# Shaping an antibody against a HicA family toxin

A lone glutamate sits among lysines and arginines at this site on a type II toxin-antitoxin system HicA family toxin from Alphaproteobacteria. The binder is an antibody Fv.

Target sequence: MREAPRDWRMADIETLCRGFGIACTPPRQGSHYKVKHQSVAQILTIPAHRPIKPVYIRELVKFVDAVREQAE

Starting design: VH: QVQLVESGGGVVQPGRSLRLSCAASGFTFSSHHFHWVRQAPGKGLEWVALILYFPNSKYYADSVKGRFTISRDNSKNTVYLQVNTLRAEDTALYYCARAGIDDDNLSVDYFGYWGQGTLVTVSS VL: QSVLTQPPSVSAAPGQMVTISCSGSSSNIDIDYISWYQHLPGTAPKLLIYDATNRLSGIPDRFSGSKSGTSVTLGITGLQTGDEADYYCGTWDDGLDGYVFGGGTKLTVL

Predicted complex (target, then binder):
Amino acid sequence: MREAPRDWRMADIETLCRGFGIACTPPRQGSHYKVKHQSVAQILTIPAHRPIKPVYIRELVKFVDAVREQAE
Amino acid sequence: QVQLVESGGGVVQPGRSLRLSCAASGFTFSSHHFHWVRQAPGKGLEWVALILYFPNSKYYADSVKGRFTISRDNSKNTVYLQVNTLRAEDTALYYCARAGIDDDNLSVDYFGYWGQGTLVTVSS
Amino acid sequence: QSVLTQPPSVSAAPGQMVTISCSGSSSNIDIDYISWYQHLPGTAPKLLIYDATNRLSGIPDRFSGSKSGTSVTLGITGLQTGDEADYYCGTWDDGLDGYVFGGGTKLTVL
């Protein structure tokens, strides 16, 4: 995961988010997911590409790391 | 109204440095990614750099890696491009661009808002 | 490394139509995510079409984007002299961790 695999899908992002208690809201009218957690001020907006581009996966990993650091 | 205003260009000798600035207004600066794009005289568009809003990850074109540094200051609503060890081929009009098209569409694949550019001329 | 390929120029008379193709030959380029820009002399570039087919709000419907096999196409109908510009395709290239533009297409309206 820390390397950005080229074949991540939104289901993989949703599974990761559930594992860390991170809210991952699918797009309602746009093409972008919202990712948020109370311990991180920023809200991520991730294009729902197929597959998800590695640049966004690396951003998500940093978000998860920030959530983990606050839990410690 | 989204505005991006570049500054800091000028005429400099090879091997010198400049800091380009992009002052942003009309939107929540801290929630957006920014690109720099340049165009040399008589040439096409060339992407230069990207900075993400979180965690400020930075990406560079191979032609500028190790010489240019993109940065941002959210308290000043400003993106910077430090251009070091300038070469004649760095002569160009430098544009700042905001990734995406609105507050909910932040894709790095396209740039909906551009500044007017600042000219860098590298001349001996 | 992947490159987006465009024809160097196209031309047609006012009122006619042109198409401009853009193709990448690499698995790092997904044509679904190629976008189109217009660059008029003396102005900043302007986004026309994003993600291959989505016309940006405020762009006339004379401009359209489509996918054709392994490439995308910008279509311009009802050509006006004001459409004379350079046109670029562009997208993020995952293999380069960077953005790429095509070489540009000069449209001349004769």
């Amino acid at each position: 995961m820390r390397e950005a695999p080229r074949d991540w899908r939104m289901a993989d992002i949703e599974t990761l988010c559930r594992g860390f208690g991170i809210a991952c809201t699918p797009p309602r009218q746009g093409s972008h997911y919202k990712v948020k957690h109370q311990s991180v001020a920023q809200i991520l907006t991730i294009p729902a590409h197929r597959p998800i581009k590695p640049v966004y996966i690396r951003e998500l990993v940093k978000f998860v790391d920030a959530v983990r650091e606050q839990a410690e | 109204q989204v505005q991006l205003v570049e500054s800091g260009g000028g005429v400099v000798q090879p091997g010198r440095s400049l800091r380009l600035s992009c002052a942003a207004s009309g939107f929540t600066f801290s929630s957006h990614h920014f690109h720099w794009v340049r165009q040399a005289p008589g040439k096409g568009l060339e992407w230069v750099a990207l900075i993400l809003y979180f965690p400020n990850s930075k990406y560079y074109a191979d032609s500028v890696k190790g010489r240019f540094t993109i940065s941002r200051d959210n308290s000043k609503n400003t993106v910077y491009l430090q251009v070091n060890t300038l070469r004649a081929e760095d002569t160009a009009l430098y544009y700042c661009a905001r990734a995406g098209i609105d507050d909910d569409n932040l894709s790095v694949d396209y740039f909906g808002y551009w500044g007017q550019g600042t000219l860098v001329t590298v001349s001996s | 490394q992947s490159v987006l390929t465009q024809p160097p120029s196209v031309s047609a008379a006012p009122g006619q139509m042109v198409t401009i193709s853009c193709s990448g030959s690499s698995s790092n380029i997904d044509i679904d995510y190629i976008s189109w820009y217009q660059h008029l002399p003396g102005t900043a570039p302007k986004l026309l079409i994003y993600d291959a087919t989505n016309r940006l709000s405020g762009i006339p419907d004379r401009f359209s984007g489509s996918k054709s096999g392994t490439s995308v196409t910008l279509g311009i109908t009802g050509l006006q002299t004001g459409d004379e510009a350079d046109y670029y395709c562009g997208t993020w290239d995952d293999g380069l961790d960077g953005y790429v533009f095509g070489g540009g297409t000069k449209l001349t309206v004769l």

Every structure and outcome here is a prediction, and nothing was measured. HC and LC mark the binder's heavy and light chains, each numbered sequentially, and unprefixed contact partners belong to the target. Each variant is built on and compared with the incumbent, the best design so far.

## Variant 1

How would you describe the impact of HC H33D on binding?

Result: Strongly negative, most likely. HC H33, in CDR-H1, only grazes target E59, and with aspartate the complex cannot be reliably placed. Repulsion between the carboxylates is a plausible cause.

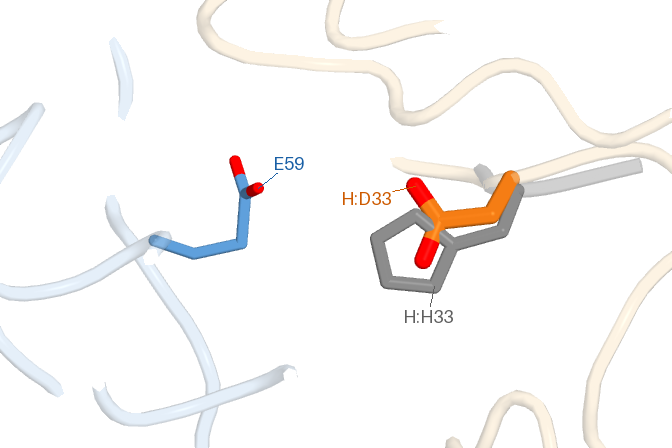
HC H33D near target E59, with the old side chain gray, the new one orange and target residues blue. The close-ups each come from a single predicted structure, whose polar contacts are dashed; the description keeps to bonds found in a majority of the models.

## Variant 2

What is the expected binding outcome of HC P55S + LC I34V?

Result: Probably improved binding, and this becomes the incumbent. In CDR-H2, serine keeps proline's packing against target K62 and adds backbone and side-chain hydrogen bonds to E59. Nearby HC S57 gains bonds to E59 and K62, while CDR-H3 rearranges around H32. Removing proline frees a backbone NH, which may help. LC 34, in CDR-L1, makes no lasting contact with either side chain, but neither edit is isolated.

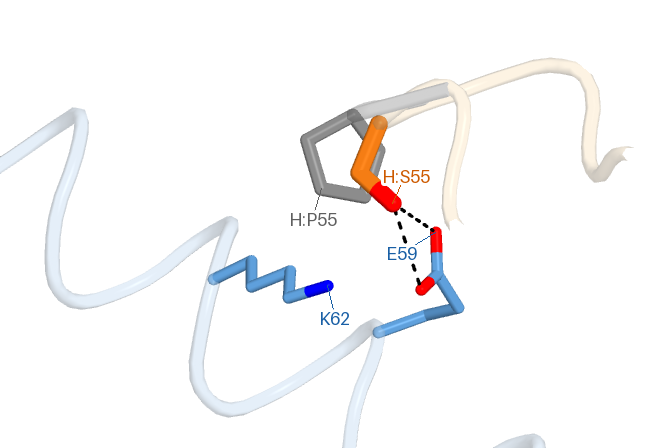
HC P55S with target E59 and K62.

## Variant 3

Should I worry about binding with HC Y53K?

Result: Yes, binding is predicted to worsen. The CDR-H2 tyrosine hydrogen-bonds to the backbone of target I43 and T45 and rests against L44. Lysine keeps only the I43 bond, suggesting that a rigid ring tipped with a hydroxyl suits this strand better.

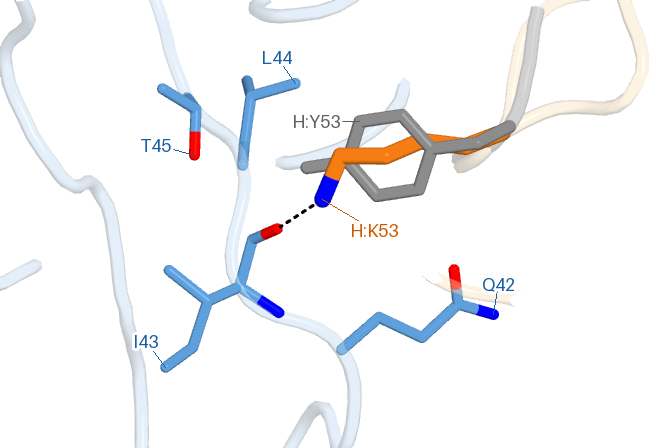
HC Y53K with target Q42, I43, L44 and T45.

## Variant 4

Can I order HC Y59I without losing binding?

Result: No, predicted binding drops. Isoleucine preserves this CDR-H2 position's packing on target V55 but cannot replace tyrosine's hydrogen bond to R58. Contacts gained elsewhere apparently fail to compensate.

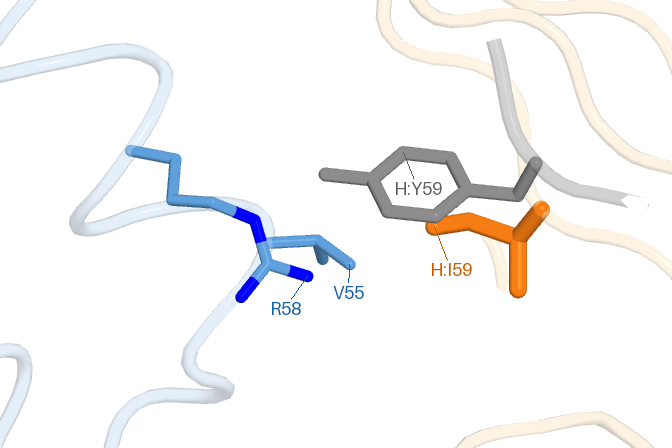
HC Y59I with target V55 and R58.

## Variant 5

Is HC S57E likely to gain or lose affinity?

Result: Likely to lose it. Serine hydrogen-bonds to target E59 and K62, whereas glutamate merely brushes R58 and K62. The longer acid may fit poorly beside E59.

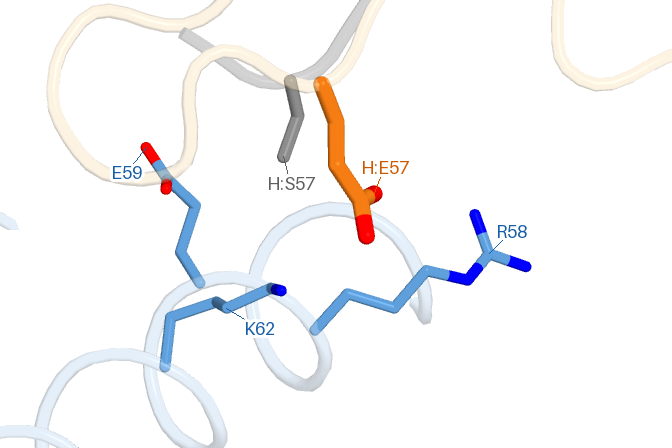
HC S57E with target R58, E59 and K62.

## Variant 6

Is HC S57D + HC Y59R a gain or a loss?

Result: Seemingly neither in the prediction, so the incumbent stays. The pose shifts, and HC D57 trades serine's bonds for a salt bridge with target R58. HC R59 still packs on V55 but puts positive charge near R58, where tyrosine had a hydrogen bond. These effects may offset each other.

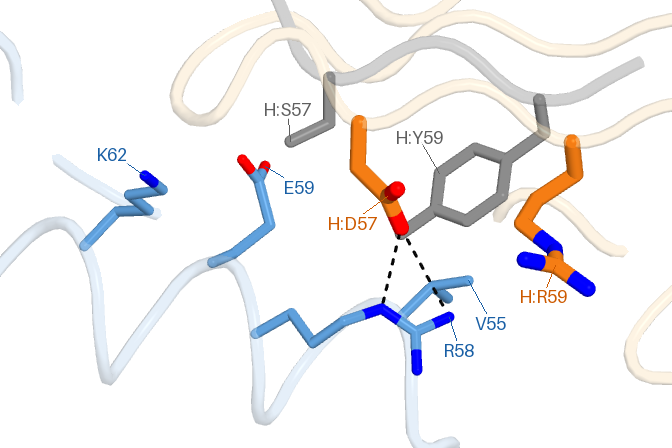
HC S57D + HC Y59R with target V55, R58, E59 and K62.

## Variant 7

How would you describe the impact of HC Y53L + HC S57E?

Result: Strongly negative for predicted binding. Leucine packs on target Q42, giving up the L44 contact and the bonds to the strand. Glutamate replaces serine's bonds with a salt bridge to K62. Since HC S57E alone costs less, losing the tyrosine probably adds to the damage.

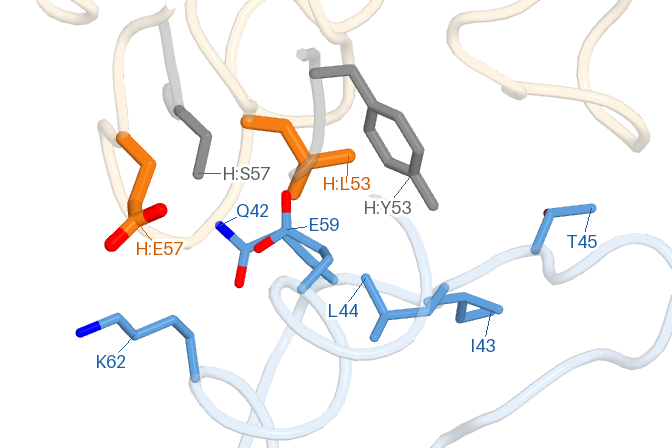
HC Y53L + HC S57E with target Q42, I43, L44, T45, E59 and K62.

## Variant 8

What is the expected binding outcome of HC D104I?

Result: Probably unchanged binding. The CDR-H3 aspartate packs against and hydrogen-bonds to target H32, while isoleucine only skims H32 and T45. HC N105 picks up packing on H32, which may cover the loss.

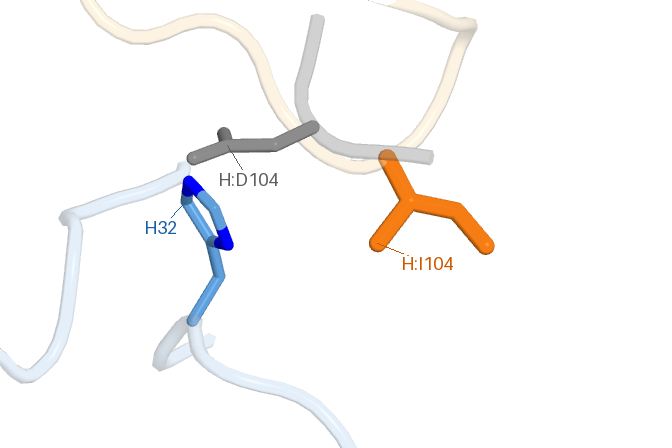
HC D104I near target H32, with the old binder laid onto the new pose.

## Variant 9

Should I worry about binding with LC W92D + LC D97W?

Result: Yes, binding is predicted to worsen sharply, and no dependable pose emerges. In the incumbent's CDR-L3, LC W92 packs on target V55 and LC D97 forms a salt bridge with R58. Charge against a hydrophobic valine, added bulk beside R58, or both could be responsible.

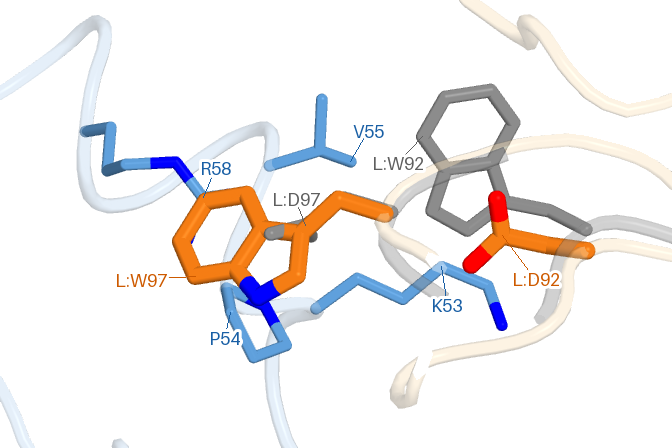
LC W92D + LC D97W laid onto the incumbent's pose, with target K53, P54, V55 and R58.

## Variant 10

Can I order HC S55A without losing binding?

Result: Yes, predicted binding holds steady. Alanine loses the bonds to target E59 and lies only loosely against Q42 and K62. Serine's bonds thus look dispensable, and the earlier gain may owe more to removing proline or to LC I34V.

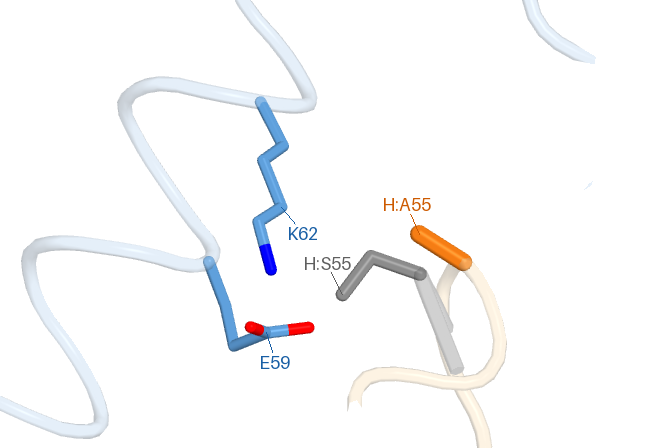
HC S55A with target E59 and K62.

## Variant 11

Is HC F54Y + HC S107A likely to gain or lose affinity?

Result: Likely neither. In CDR-H2, tyrosine retains phenylalanine's packing on target Q42, L44 and F63, though not on V40 or K62. HC 107, in CDR-H3, stays at the fringe of P47 and Y56 and now grazes H49. Keeping an aromatic ring at HC 54 may be enough.

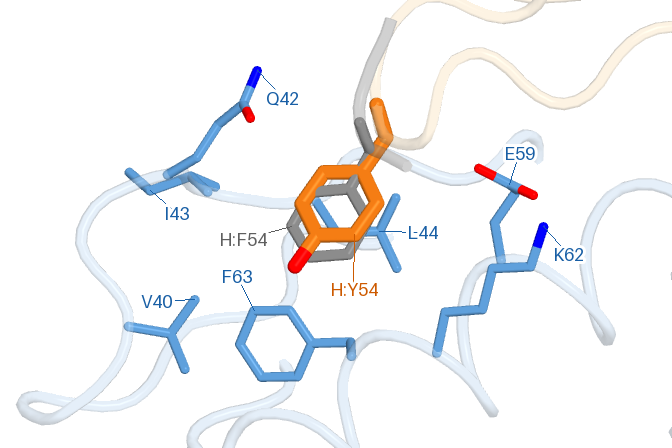
HC F54Y with target V40, Q42, I43, L44, E59, K62 and F63.

## Variant 12

Is HC S55R a gain or a loss?

Result: A predicted loss. Arginine abandons target E59 and K62, reaching out to pack on A66 and form a salt bridge with E69. HC Y59 also loses its bond to R58. With alanine tolerated, size or charge is the likelier problem.

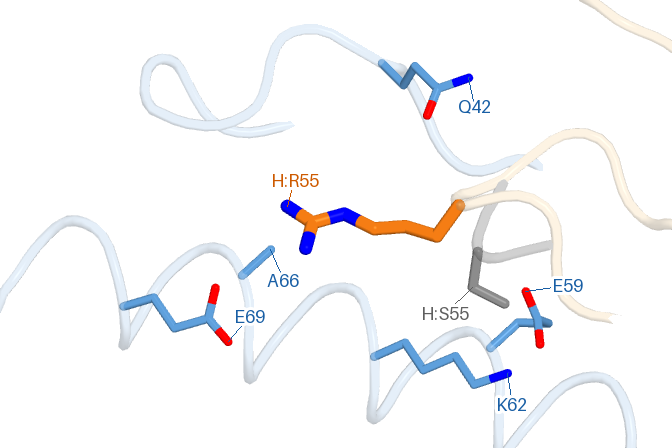
HC S55R with target Q42, E59, K62, A66 and E69.

## Variant 13

How would you describe the impact of HC Y59D + HC D109V?

Result: Strongly negative, most likely. HC D59 forms a salt bridge with target R58 but no longer covers V55, and valine removes CDR-H3's salt bridge to K53. The pose shifts and HC S57 loses its bonds. The blame cannot be divided between the edits.

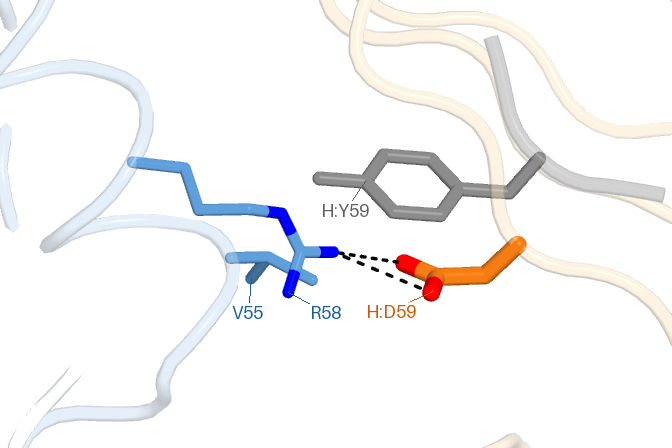
HC Y59D with target V55 and R58.

## Variant 14

What is the expected binding outcome of LC D97A?

Result: Probably unchanged binding. Alanine gives up the salt bridge to target R58 and has no steady partner. The bridge seems expendable, so variant 9 more likely suffers from losing LC W92 or from the bulk of LC W97.

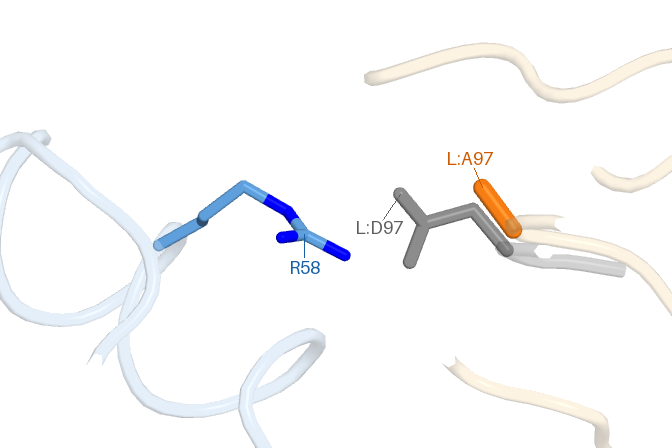
LC D97A with target R58.

## Variant 15

Should I worry about binding with HC L106Y?

Result: No, binding is predicted to improve, and this becomes the incumbent. The CDR-H3 leucine packs on target T45, while tyrosine spans H32, T45 and P47. Its broad ring probably covers this strand surface more fully.

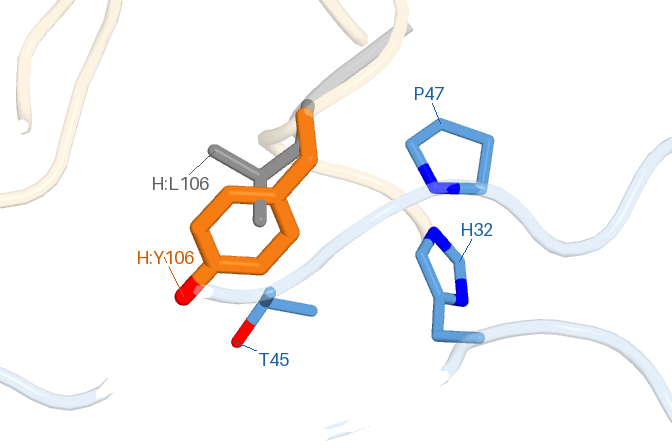
HC L106Y with target H32, T45 and P47.

## Variant 16

Can I order HC F54P + LC Y33S without losing binding?

Result: No, predicted binding drops. Proline keeps only target Q42 from phenylalanine's patch, and HC Y53 loses its bonds to the strand, perhaps because the loop is distorted. In CDR-L1, serine swaps tyrosine's packing on H49 and K53 for a hydrogen bond to K53. Either edit could contribute.

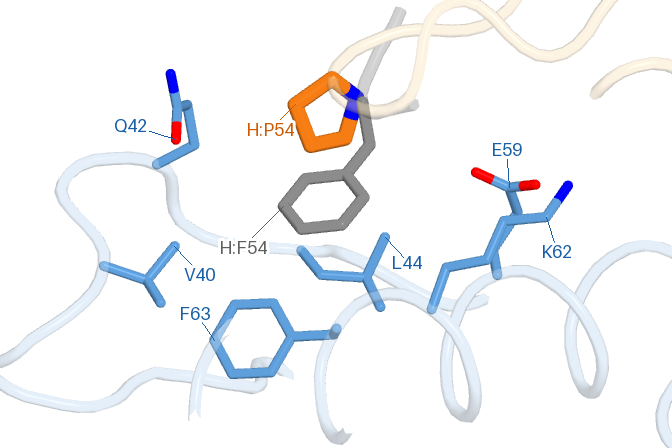
HC F54P with target V40, Q42, L44, E59, K62 and F63.

## Variant 17

Is HC F54S likely to gain or lose affinity?

Result: Likely to lose a great deal. Serine hydrogen-bonds to target E59 but leaves V40, Q42, L44 and F63, and HC Y106 slips off P47. A small polar group apparently cannot replace a ring on this largely hydrophobic patch.

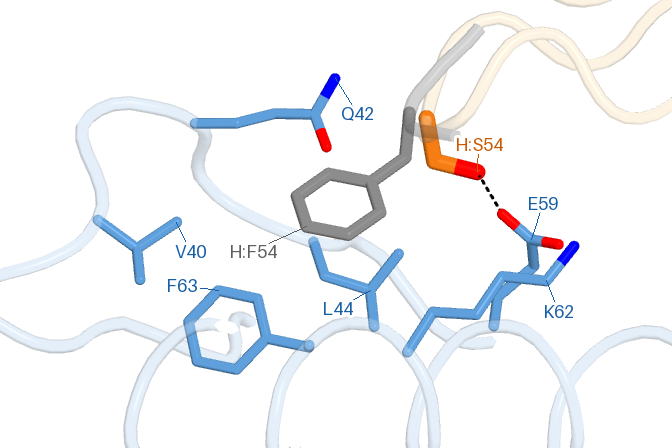
HC F54S with target V40, Q42, L44, E59, K62 and F63.

## The final design

The best design is variant 15, carrying HC P55S + HC L106Y + LC I34V. It is predicted to bind far better than the start, with moderate confidence in the modelled interface.

Final sequence: VH: QVQLVESGGGVVQPGRSLRLSCAASGFTFSSHHFHWVRQAPGKGLEWVALILYFSNSKYYADSVKGRFTISRDNSKNTVYLQVNTLRAEDTALYYCARAGIDDDNYSVDYFGYWGQGTLVTVSS VL: QSVLTQPPSVSAAPGQMVTISCSGSSSNIDIDYVSWYQHLPGTAPKLLIYDATNRLSGIPDRFSGSKSGTSVTLGITGLQTGDEADYYCGTWDDGLDGYVFGGGTKLTVL

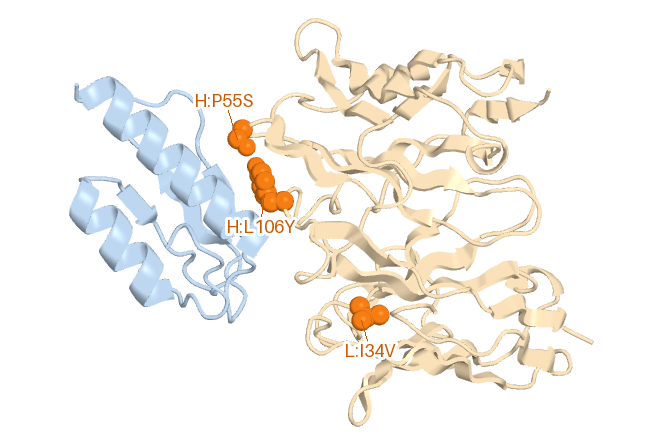
The final complex, with the target pale blue, the binder pale orange and side chains that differ from the start as orange spheres.

## What this target wants

The predictions favor aromatic side chains at the main contacts. HC 54 wants a ring against target L44 and F63, and HC 53 a tyrosine that bonds to the backbone of I43 and T45. Tyrosine also suits HC 106, across H32, T45 and P47, and HC 59, between V55 and R58. LC W92, LC Y33 and HC D109 look worth keeping, though each is changed only alongside another edit.

Near target E59 and K62, the predictions favor small residues: serine or alanine at HC 55 and serine at HC 57. HC 104 and LC 97 appear more forgiving. They disfavor aspartate at HC 33, glutamate at HC 57, arginine at HC 55 and serine at HC 54. Despite the site's many positive charges, no variant that gives an edited residue a new salt bridge improves predicted binding.